Engineer: The target is holo-ACP synthase from Streptomyces: MTQPLIGVDVVPLSRVRELTAPGAGPLLGRYLSAAELIASRTPDGAADEAGIAGRLAAKEAVFKLFGAVRRPVPWRGIEVLRGPGGRPGVRLSGKGAELARHAGLGPIDVSISHDAGFAIAVAAASTSHDRTASAPPNGAASGRS

The starting antibody Fv, numbered sequentially along each chain, is: VH: EVQLEQSGAELMKPGASVKISCKATGYTFTDYAMEWIKQRPGHSLEWIGEIYPENGAGYYNEKVKGKVTFTADASSNTAYMQLSSLTSEDSAVYYCARRQAGILYWGQGTTLTVSS VL: DIELTQSPATLSVTPGDSVSLSCRASQSVDTILHWYQQKSHESPRLLIKYATTLESGIPSRFSGSGSGTDFTLSINSVETEDFGVYFCQQSDFRTLTFGGGTKLDIK

A model of the two together, with the target as the first chain:
């Protein structure tokens, strides 16, 4: 039996400007994979700040599906890249894939929107686990955002 | 030359409110976050939170929830931190700092003393 | 939040000694870790940025090393002007944290 799960997060574009500012070169690589860094450039080579904000919001929204609120976000292990038709898709690796398996997640879908200087992302997946059970993941605290 | 000039020392009674200012010169005020940091005597530095002056978005350390409010006035290049319901635990030096690429550039500090 | 743990809390040395100060992060911060010096009644002063890069104007007797979770600030041949408190600092996407500090005292 599958149960729907939803995660939501919001990222201000102003935060992304600091990650992309002059002298900030190492900072962005903490949060984006190599593929995401390439995908986060405009055609003229500048940083795509709205796209970055959307990817970061999506990664946090996906992380909420795992139920591991006290663990570090595995930023580069939750990749958000363009799929068919230009829609955002999620690729999991390393710790991200591990957490998704432990949560019993099926395919993860995301939607991203921008307005008023923010990016908002919604992540959705089905789980084979009974979400009415209240046992937290091993080593995790109870959830809050 | 980047400079952050903070308001002068404050002596306050418990239960009062205070507003500490931080005036920025030497850079475009709205391009960078302004951080606020607390240092009690004999204690480490504690991040209070930040404001982005461009849009007024504030992000607060959970430990100061409800205690602190940030504002910014772009016309005067000044950031403000208001502390409410003062207690002796609020006695500290308060710094503003501009954050650039994760590195901090500090104001001179404002000493707050809360005395019954 | 990423916690930074500095050790020792206090280190007493004679001028001319060489010392190492430790900062340990609760999770990886890659190389995004900075070191500051704070003398009595002064604002912190940046010494080392991005774990290993010496800030302009800082004496070459200061150096930094480490990545991930374990970081070291080294002072070769401590001078009397070096006494004070040393902090490590990181910034992640949402938060900014400091270590508890190491006080470098004269023996």
């Amino acid at each position: 039996m599958t149960q729907p799960l939803i995660g939501v997060d919001v990222v201000p574009l102003s935060r992304v400007r600091e990650l992309t500012a002059p002298g900030a070169g190492p900072l962005l690589g903490r949060y984006l994979s190599a593929a995401e860094l390439i995908a986060s450039r405009t055609p003229d080579g500048a940083a795509d700040e709205a796209g970055i904000a959307g990817r970061l919001a999506a990664k946090e929204a996906v992380f909420k599906l795992f139920g591991a609120v006290r663990r570090p976000v595995p930023w580069r292990g939750i990749e958000v890249l363009r799929g068919p038709g230009g829609r955002p898709g999620v690729r999991l690796s390393g710790k991200g894939a591990e957490l998704a398996r432990h949560a019993g997640l099926g395919p993860i879908d995301v939607s991203i929107s921008h307005d008023a200087g923010f990016a908002i992302a919604v992540a959705a997946a089905s789980t084979s686990h009974d979400r009415t059970a209240s046992a937290p993941p091993n080593g995790a605290a109870s959830g809050r955002s | 030359e980047v400079q952050l000039e903070q308001s002068g020392a404050e002596l306050m009674k418990p239960g009062a409110s205070v507003k500490i200012s931080c005036k920025a010169t030497g850079y475009t005020f709205t391009d960078y976050a302004m951080e606020w940091i607390k240092q009690r005597p004999g204690h480490s530095l504690e991040w209070i939170g930040e404001i982005y002056p461009e849009n007024g978005a504030g992000y607060y350390n959970e430990k100061v929830k409800g205690k602190v409010t940030f504002t910014a006035d772009a016309s005067s290049n000044t950031a403000y931190m208001q502390l409410s319901s003062l207690t002796s635990e609020d006695s500290a030096v308060y710094y503003c700092a501009r954050r650039q690429a994760g590195i901090l550039y500090w104001g001179q500090g404002t000493t707050l003393t809360v005395s019954s | 939040d990423i916690e930074l743990t500095q050790s020792p809390a206090t280190l007493s040395v004679t001028p001319g000694d060489s010392v190492s100060l430790s900062c340990r992060a609760s999770q990886s911060v890659d190389t995004i870790l900075h070191w500051y010096q704070q003398k009595s009644h002064e604002s912190p002063r940046l010494l080392i940025k991005y774990a290993t890069t010496l800030e302009s104007g800082i004496p070459s007797r200061f150096s930094g090393s480490g990545s991930g979770t374990d970081f070291t600030l080294s002072i070769n041949s401590v001078e009397t002007e070096d006494f004070g408190v040393y902090f490590c600092q990181q910034s992640d996407f949402r938060t900014l944290t400091f270590g508890g500090g190491t006080k470098l005292d004269i023996k």

Where does it sit?

Analyst: On a largely helical, arginine-rich surface. VH lies around target Ser14 to Glu18, while VL covers Pro26 to Tyr31 and reaches the stretch from Pro72 to Arg76. All structures and binding effects here come from a model, with nothing measured in an assay.

Engineer: What happens with alanine in place of VL Tyr50?

Analyst: The replacement is predicted to be neutral. In CDR-L2, the tyrosine rests on target Pro26 and hydrogen-bonds to the Gly23 backbone. Alanine keeps neither contact, so they appear dispensable. The starting design remains the reference for comparison.

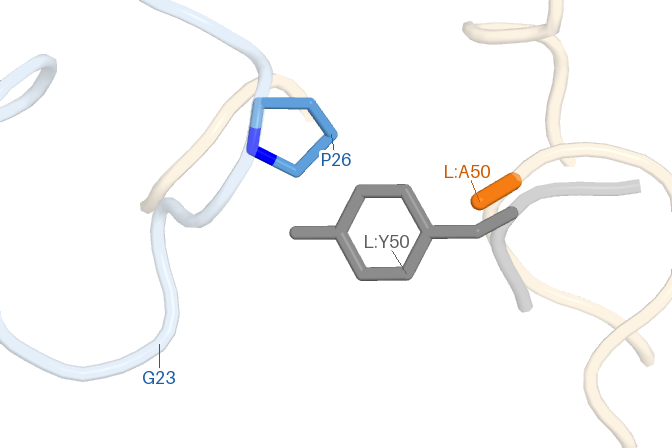
Alanine in place of VL Tyr50 near target Gly23 and Pro26, with the old side chain gray, the new one orange and target residues blue. These views use one predicted model apiece and draw its polar contacts as dashes; the text goes by what most predictions agree on, which may be fewer bonds.

Engineer: And leucine in place of VH Arg99, with tryptophan in place of VL Asp30?

Analyst: Predicted binding is far weaker. In the reference, VH Arg99 forms a salt bridge with target Glu18, despite the like charge of nearby Arg15, and VL Asp30 pairs with target Arg76. The variant has no reliable pose. Losing both charge pairs may explain that, but the two effects cannot be separated.

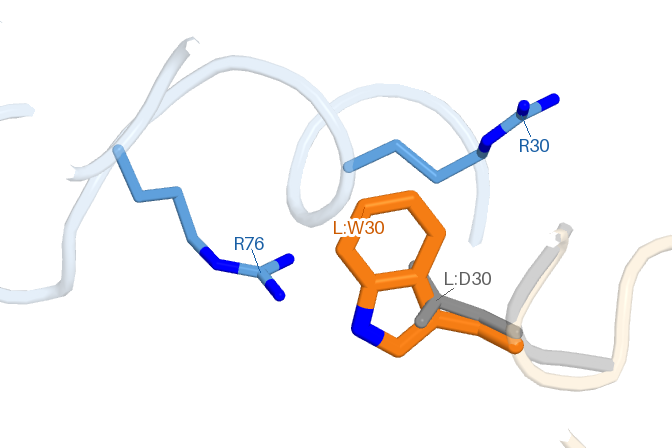
Tryptophan in place of VL Asp30, overlaid on the earlier pose beside target Arg30 and Arg76.

Engineer: What about glycine in place of VH Asn55, again with leucine in place of VH Arg99?

Analyst: This pair is computed to be highly unfavorable, and its placement is uncertain. VH Asn55 only grazes target Ser14, so suspicion falls on the lost bridge to Glu18, common to both variants. Still, glycine could loosen CDR-H2, and the leucine never appears alone.

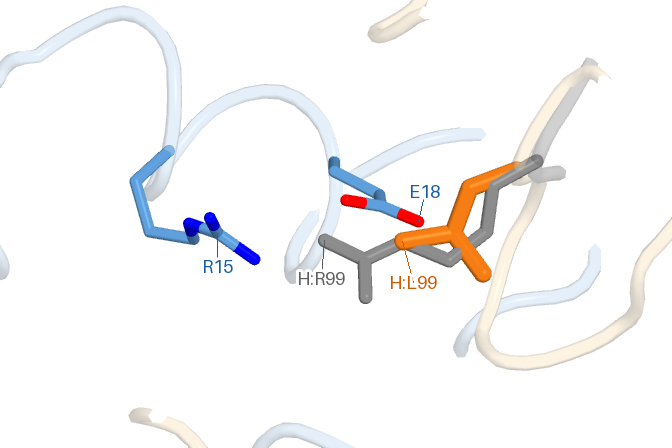
Leucine in place of VH Arg99, overlaid on the earlier pose beside target Arg15 and Glu18.

Engineer: How do tyrosine in place of VL Ser28 and tyrosine in place of VL Phe93 fare together?

Analyst: Predicted affinity falls, and no dependable pose emerges. VL Ser28 merely brushes target Arg30, but Phe93 in CDR-L3 fills a largely hydrophobic pocket including target Val11, Leu19, Tyr31, Leu56 and Trp75. An added hydroxyl might fit poorly there, though either replacement could be responsible.

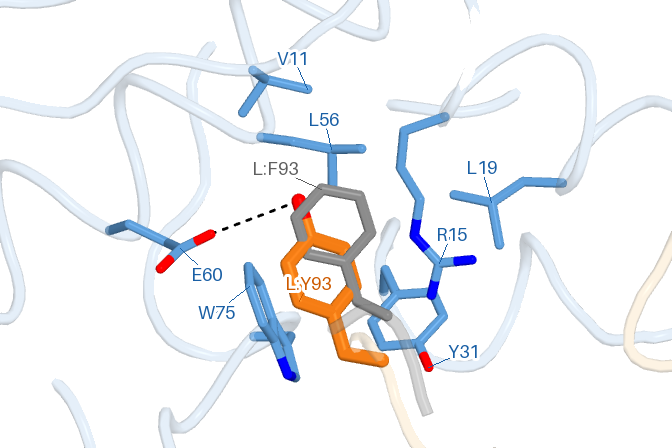
Tyrosine in place of VL Phe93 among target Val11, Arg15, Leu19, Tyr31, Leu56, Glu60 and Trp75.

Engineer: Tryptophan in place of VL Asp92?

Analyst: That is predicted to be strongly deleterious. The aspartate makes only glancing contact with target Arg15, Arg30 and Tyr31, and the variant cannot be placed with confidence. The contacts offer little explanation; perhaps the negative charge suits those arginines, or the indole distorts CDR-L3.

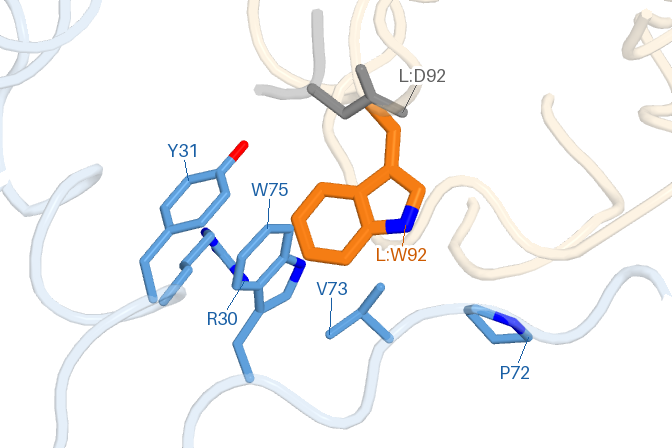
Tryptophan in place of VL Asp92, with target Arg30, Tyr31, Pro72, Val73 and Trp75.

Engineer: And tyrosine in place of VL Ser91?

Analyst: Predicted binding is stronger, making this the new reference. The backbone hydrogen bond to target Arg30 persists and another forms to Tyr31. VH Gly102 gains a backbone bond to target Glu18, while VH Tyr59 leaves target Pro12 and VL Phe93 loses its bond to target Arg15. Since the gains involve backbone, the ring may act by adjusting how the loops sit.

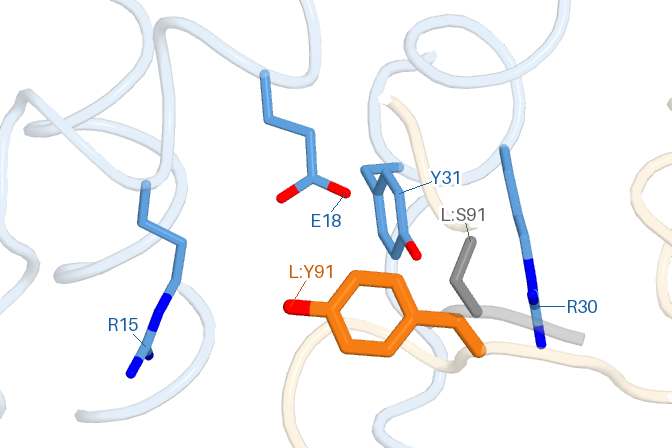
Tyrosine in place of VL Ser91, with target Arg15, Glu18, Arg30 and Tyr31.

Engineer: What does arginine in place of VH Gln100 do?

Analyst: It is computed to be neutral, and the glutamine stays. That residue skims target Glu18; arginine also skims Ala21 and Pro22 but forms no salt bridge. Small contact shifts elsewhere bring no net benefit.

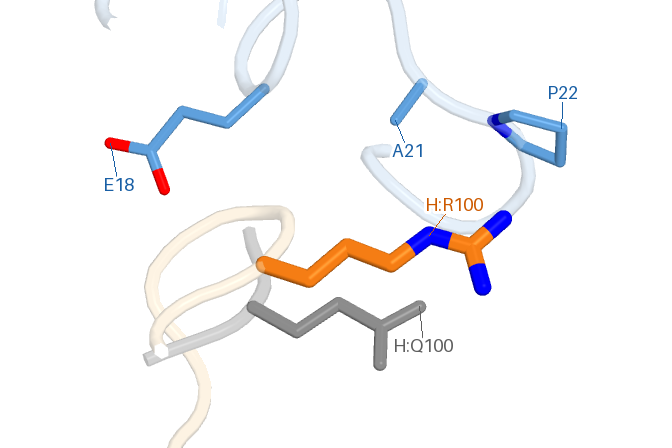
Arginine in place of VH Gln100 near target Glu18, Ala21 and Pro22.

Engineer: Serine in place of VH Asn55, plus glutamate in place of VL Asp30?

Analyst: Predicted affinity holds about level, so neither is kept. Serine gives up the contact that asparagine now has with target Phe118. Glutamate preserves the Arg76 salt bridge and also leans on target Arg30, suggesting that either acid can serve.

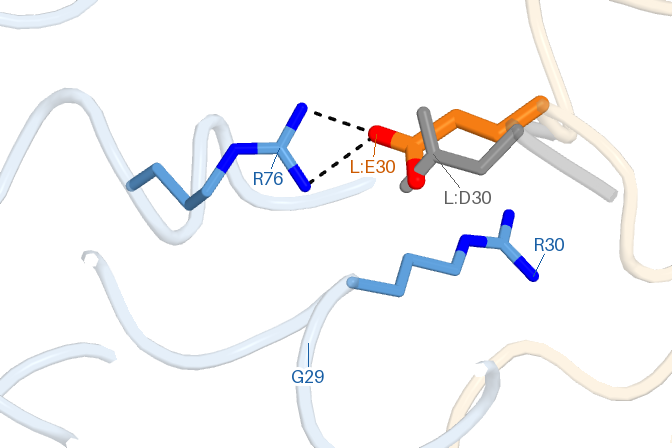
Glutamate in place of VL Asp30 beside target Gly29, Arg30 and Arg76.

Engineer: How about leucine in place of VH Ala101?

Analyst: Predicted affinity rises, and leucine joins the reference. This CDR-H3 position already touches target Ala24 and bonds through its backbone to Glu18. Leucine retains both and adds packing against Glu18 and Gly23, plausibly covering surface that a methyl group cannot reach. That seems to outweigh losses elsewhere, including the hydrogen bond from VH Tyr52 to target Arg15.

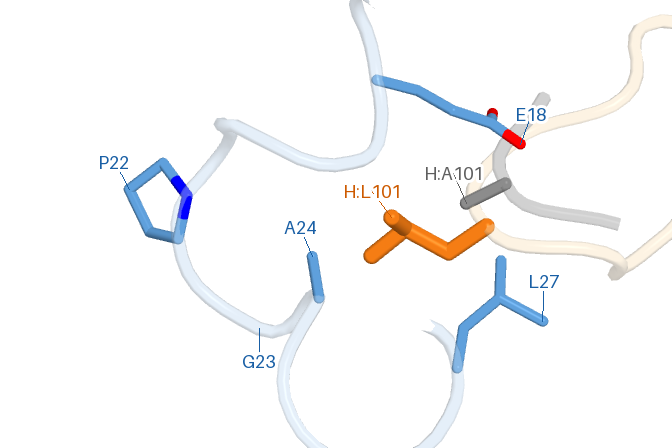
Leucine in place of VH Ala101, with target Glu18, Pro22, Gly23, Ala24 and Leu27.

Engineer: Phenylalanine in place of VL Asp30?

Analyst: The computed effect is very unfavorable. The ring lies against target Arg30 and Arg76, but the salt bridge disappears, and VL Ile32 loses touch with target Pro26. Alongside the glutamate and tryptophan variants, this suggests that aromatic packing cannot substitute for negative charge here.

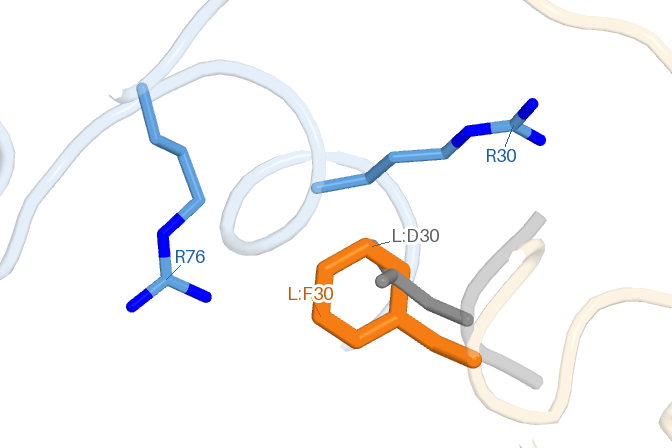
Phenylalanine in place of VL Asp30 beside target Arg30 and Arg76.

Engineer: And tryptophan in place of VL Gln27?

Analyst: It is predicted to be beneficial and is carried forward. Glutamine at this CDR-L1 position meets only target Pro72, whereas tryptophan also reaches Pro74 and Lys95. Proline rings and a lysine's hydrocarbon stem are good partners for a flat indole, which probably explains the gain.

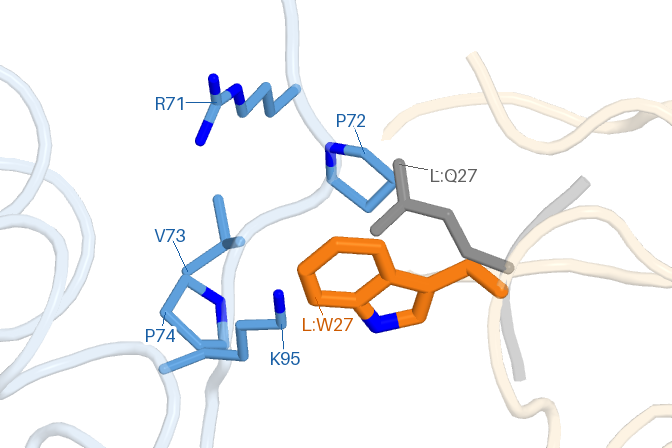
Tryptophan in place of VL Gln27, with target Arg71, Pro72, Val73, Pro74 and Lys95.

Engineer: What about arginine in place of VL Tyr50?

Analyst: Predicted binding is essentially unchanged, so tyrosine stays. Arginine drops the contact with target Pro26 and finds no lasting partner, while VH Leu101 slips off target Gly23. As with alanine, the position seems to matter little.

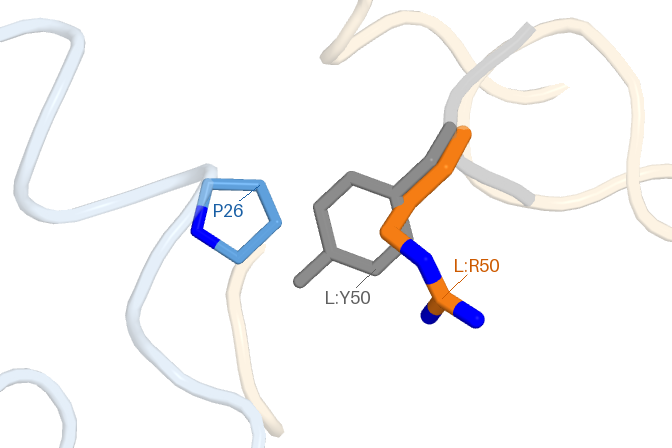
Arginine in place of VL Tyr50 near target Pro26.

Engineer: Leucine in place of VL Phe93?

Analyst: This variant is computed to be unfavorable. Leucine still meets target Tyr31, Leu56 and Trp75 and picks up Leu19, but loses Val11, Arg15 and Val16, along with the backbone bonds to Arg15 and Tyr31. A regained bond from VH Gly102 to target Glu18 does not compensate. The pocket seems better filled by the phenyl ring.

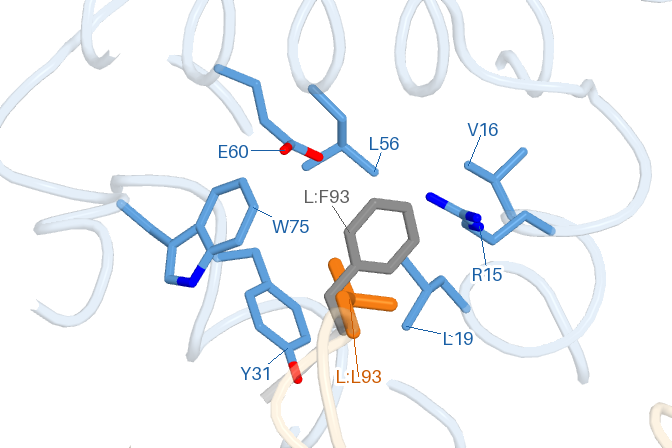
Leucine in place of VL Phe93 among target Arg15, Val16, Leu19, Tyr31, Leu56, Glu60 and Trp75.

Engineer: And isoleucine in place of VH Ala57, with valine in place of VL Ile32?

Analyst: Together they are predicted to be beneficial, and both enter the reference. VH Ala57 has no persistent partner, while isoleucine reaches target Pro12 and Phe118. Valine keeps the VL contacts with target Pro26, Leu27 and Arg30. The new hydrophobic contact is a plausible cause, but neither replacement is seen alone.

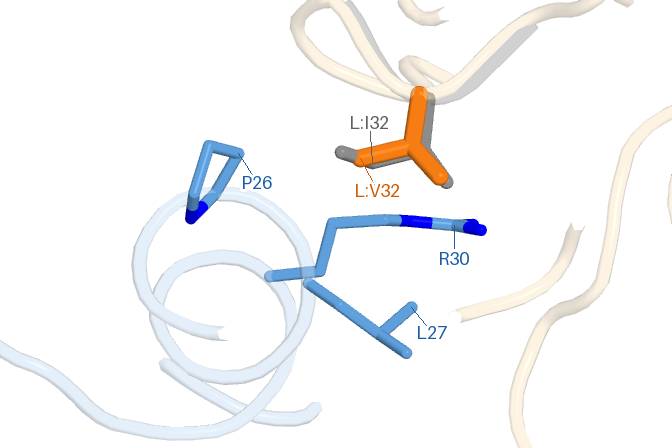
Valine in place of VL Ile32 beside target Pro26, Leu27 and Arg30.

Engineer: Which design is best overall?

Analyst: That last variant, with a confidently modelled interface and far stronger predicted binding than the start. It carries VH Ile57 and Leu101 and VL Trp27, Val32 and Tyr91: VH: EVQLEQSGAELMKPGASVKISCKATGYTFTDYAMEWIKQRPGHSLEWIGEIYPENGIGYYNEKVKGKVTFTADASSNTAYMQLSSLTSEDSAVYYCARRQLGILYWGQGTTLTVSS VL: DIELTQSPATLSVTPGDSVSLSCRASWSVDTVLHWYQQKSHESPRLLIKYATTLESGIPSRFSGSGSGTDFTLSINSVETEDFGVYFCQQYDFRTLTFGGGTKLDIK

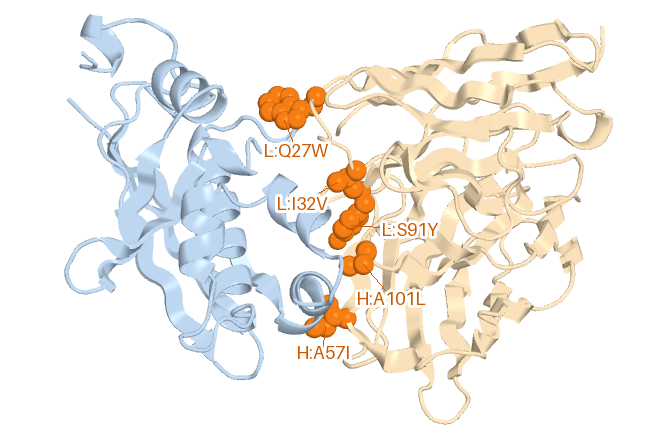
The final complex, with the target pale blue, the binder pale orange and side chains that differ from the start as orange spheres.

Engineer: So what does this target want from a binder?

Analyst: The predictions favor phenylalanine at VL 93 in the pocket formed by target Tyr31, Leu56 and Trp75, and an acid at VL 30 facing target Arg76. They support keeping VL Asp92 and, less directly, VH Arg99 opposite target Glu18.

Around that core, they favor tyrosine at VL 91, tryptophan at VL 27 against the target's prolines, and leucine at VH 101 over target Gly23 and Ala24. Isoleucine at VH 57 and valine at VL 32 are supported as a pair, while VL 50 and VH 100 appear tolerant. They argue against aromatics at VL 30, tryptophan at VL 92 and shrinking VL 93 to leucine. Added bulk is favored mainly where it reaches more nonpolar surface without sacrificing a charge pair.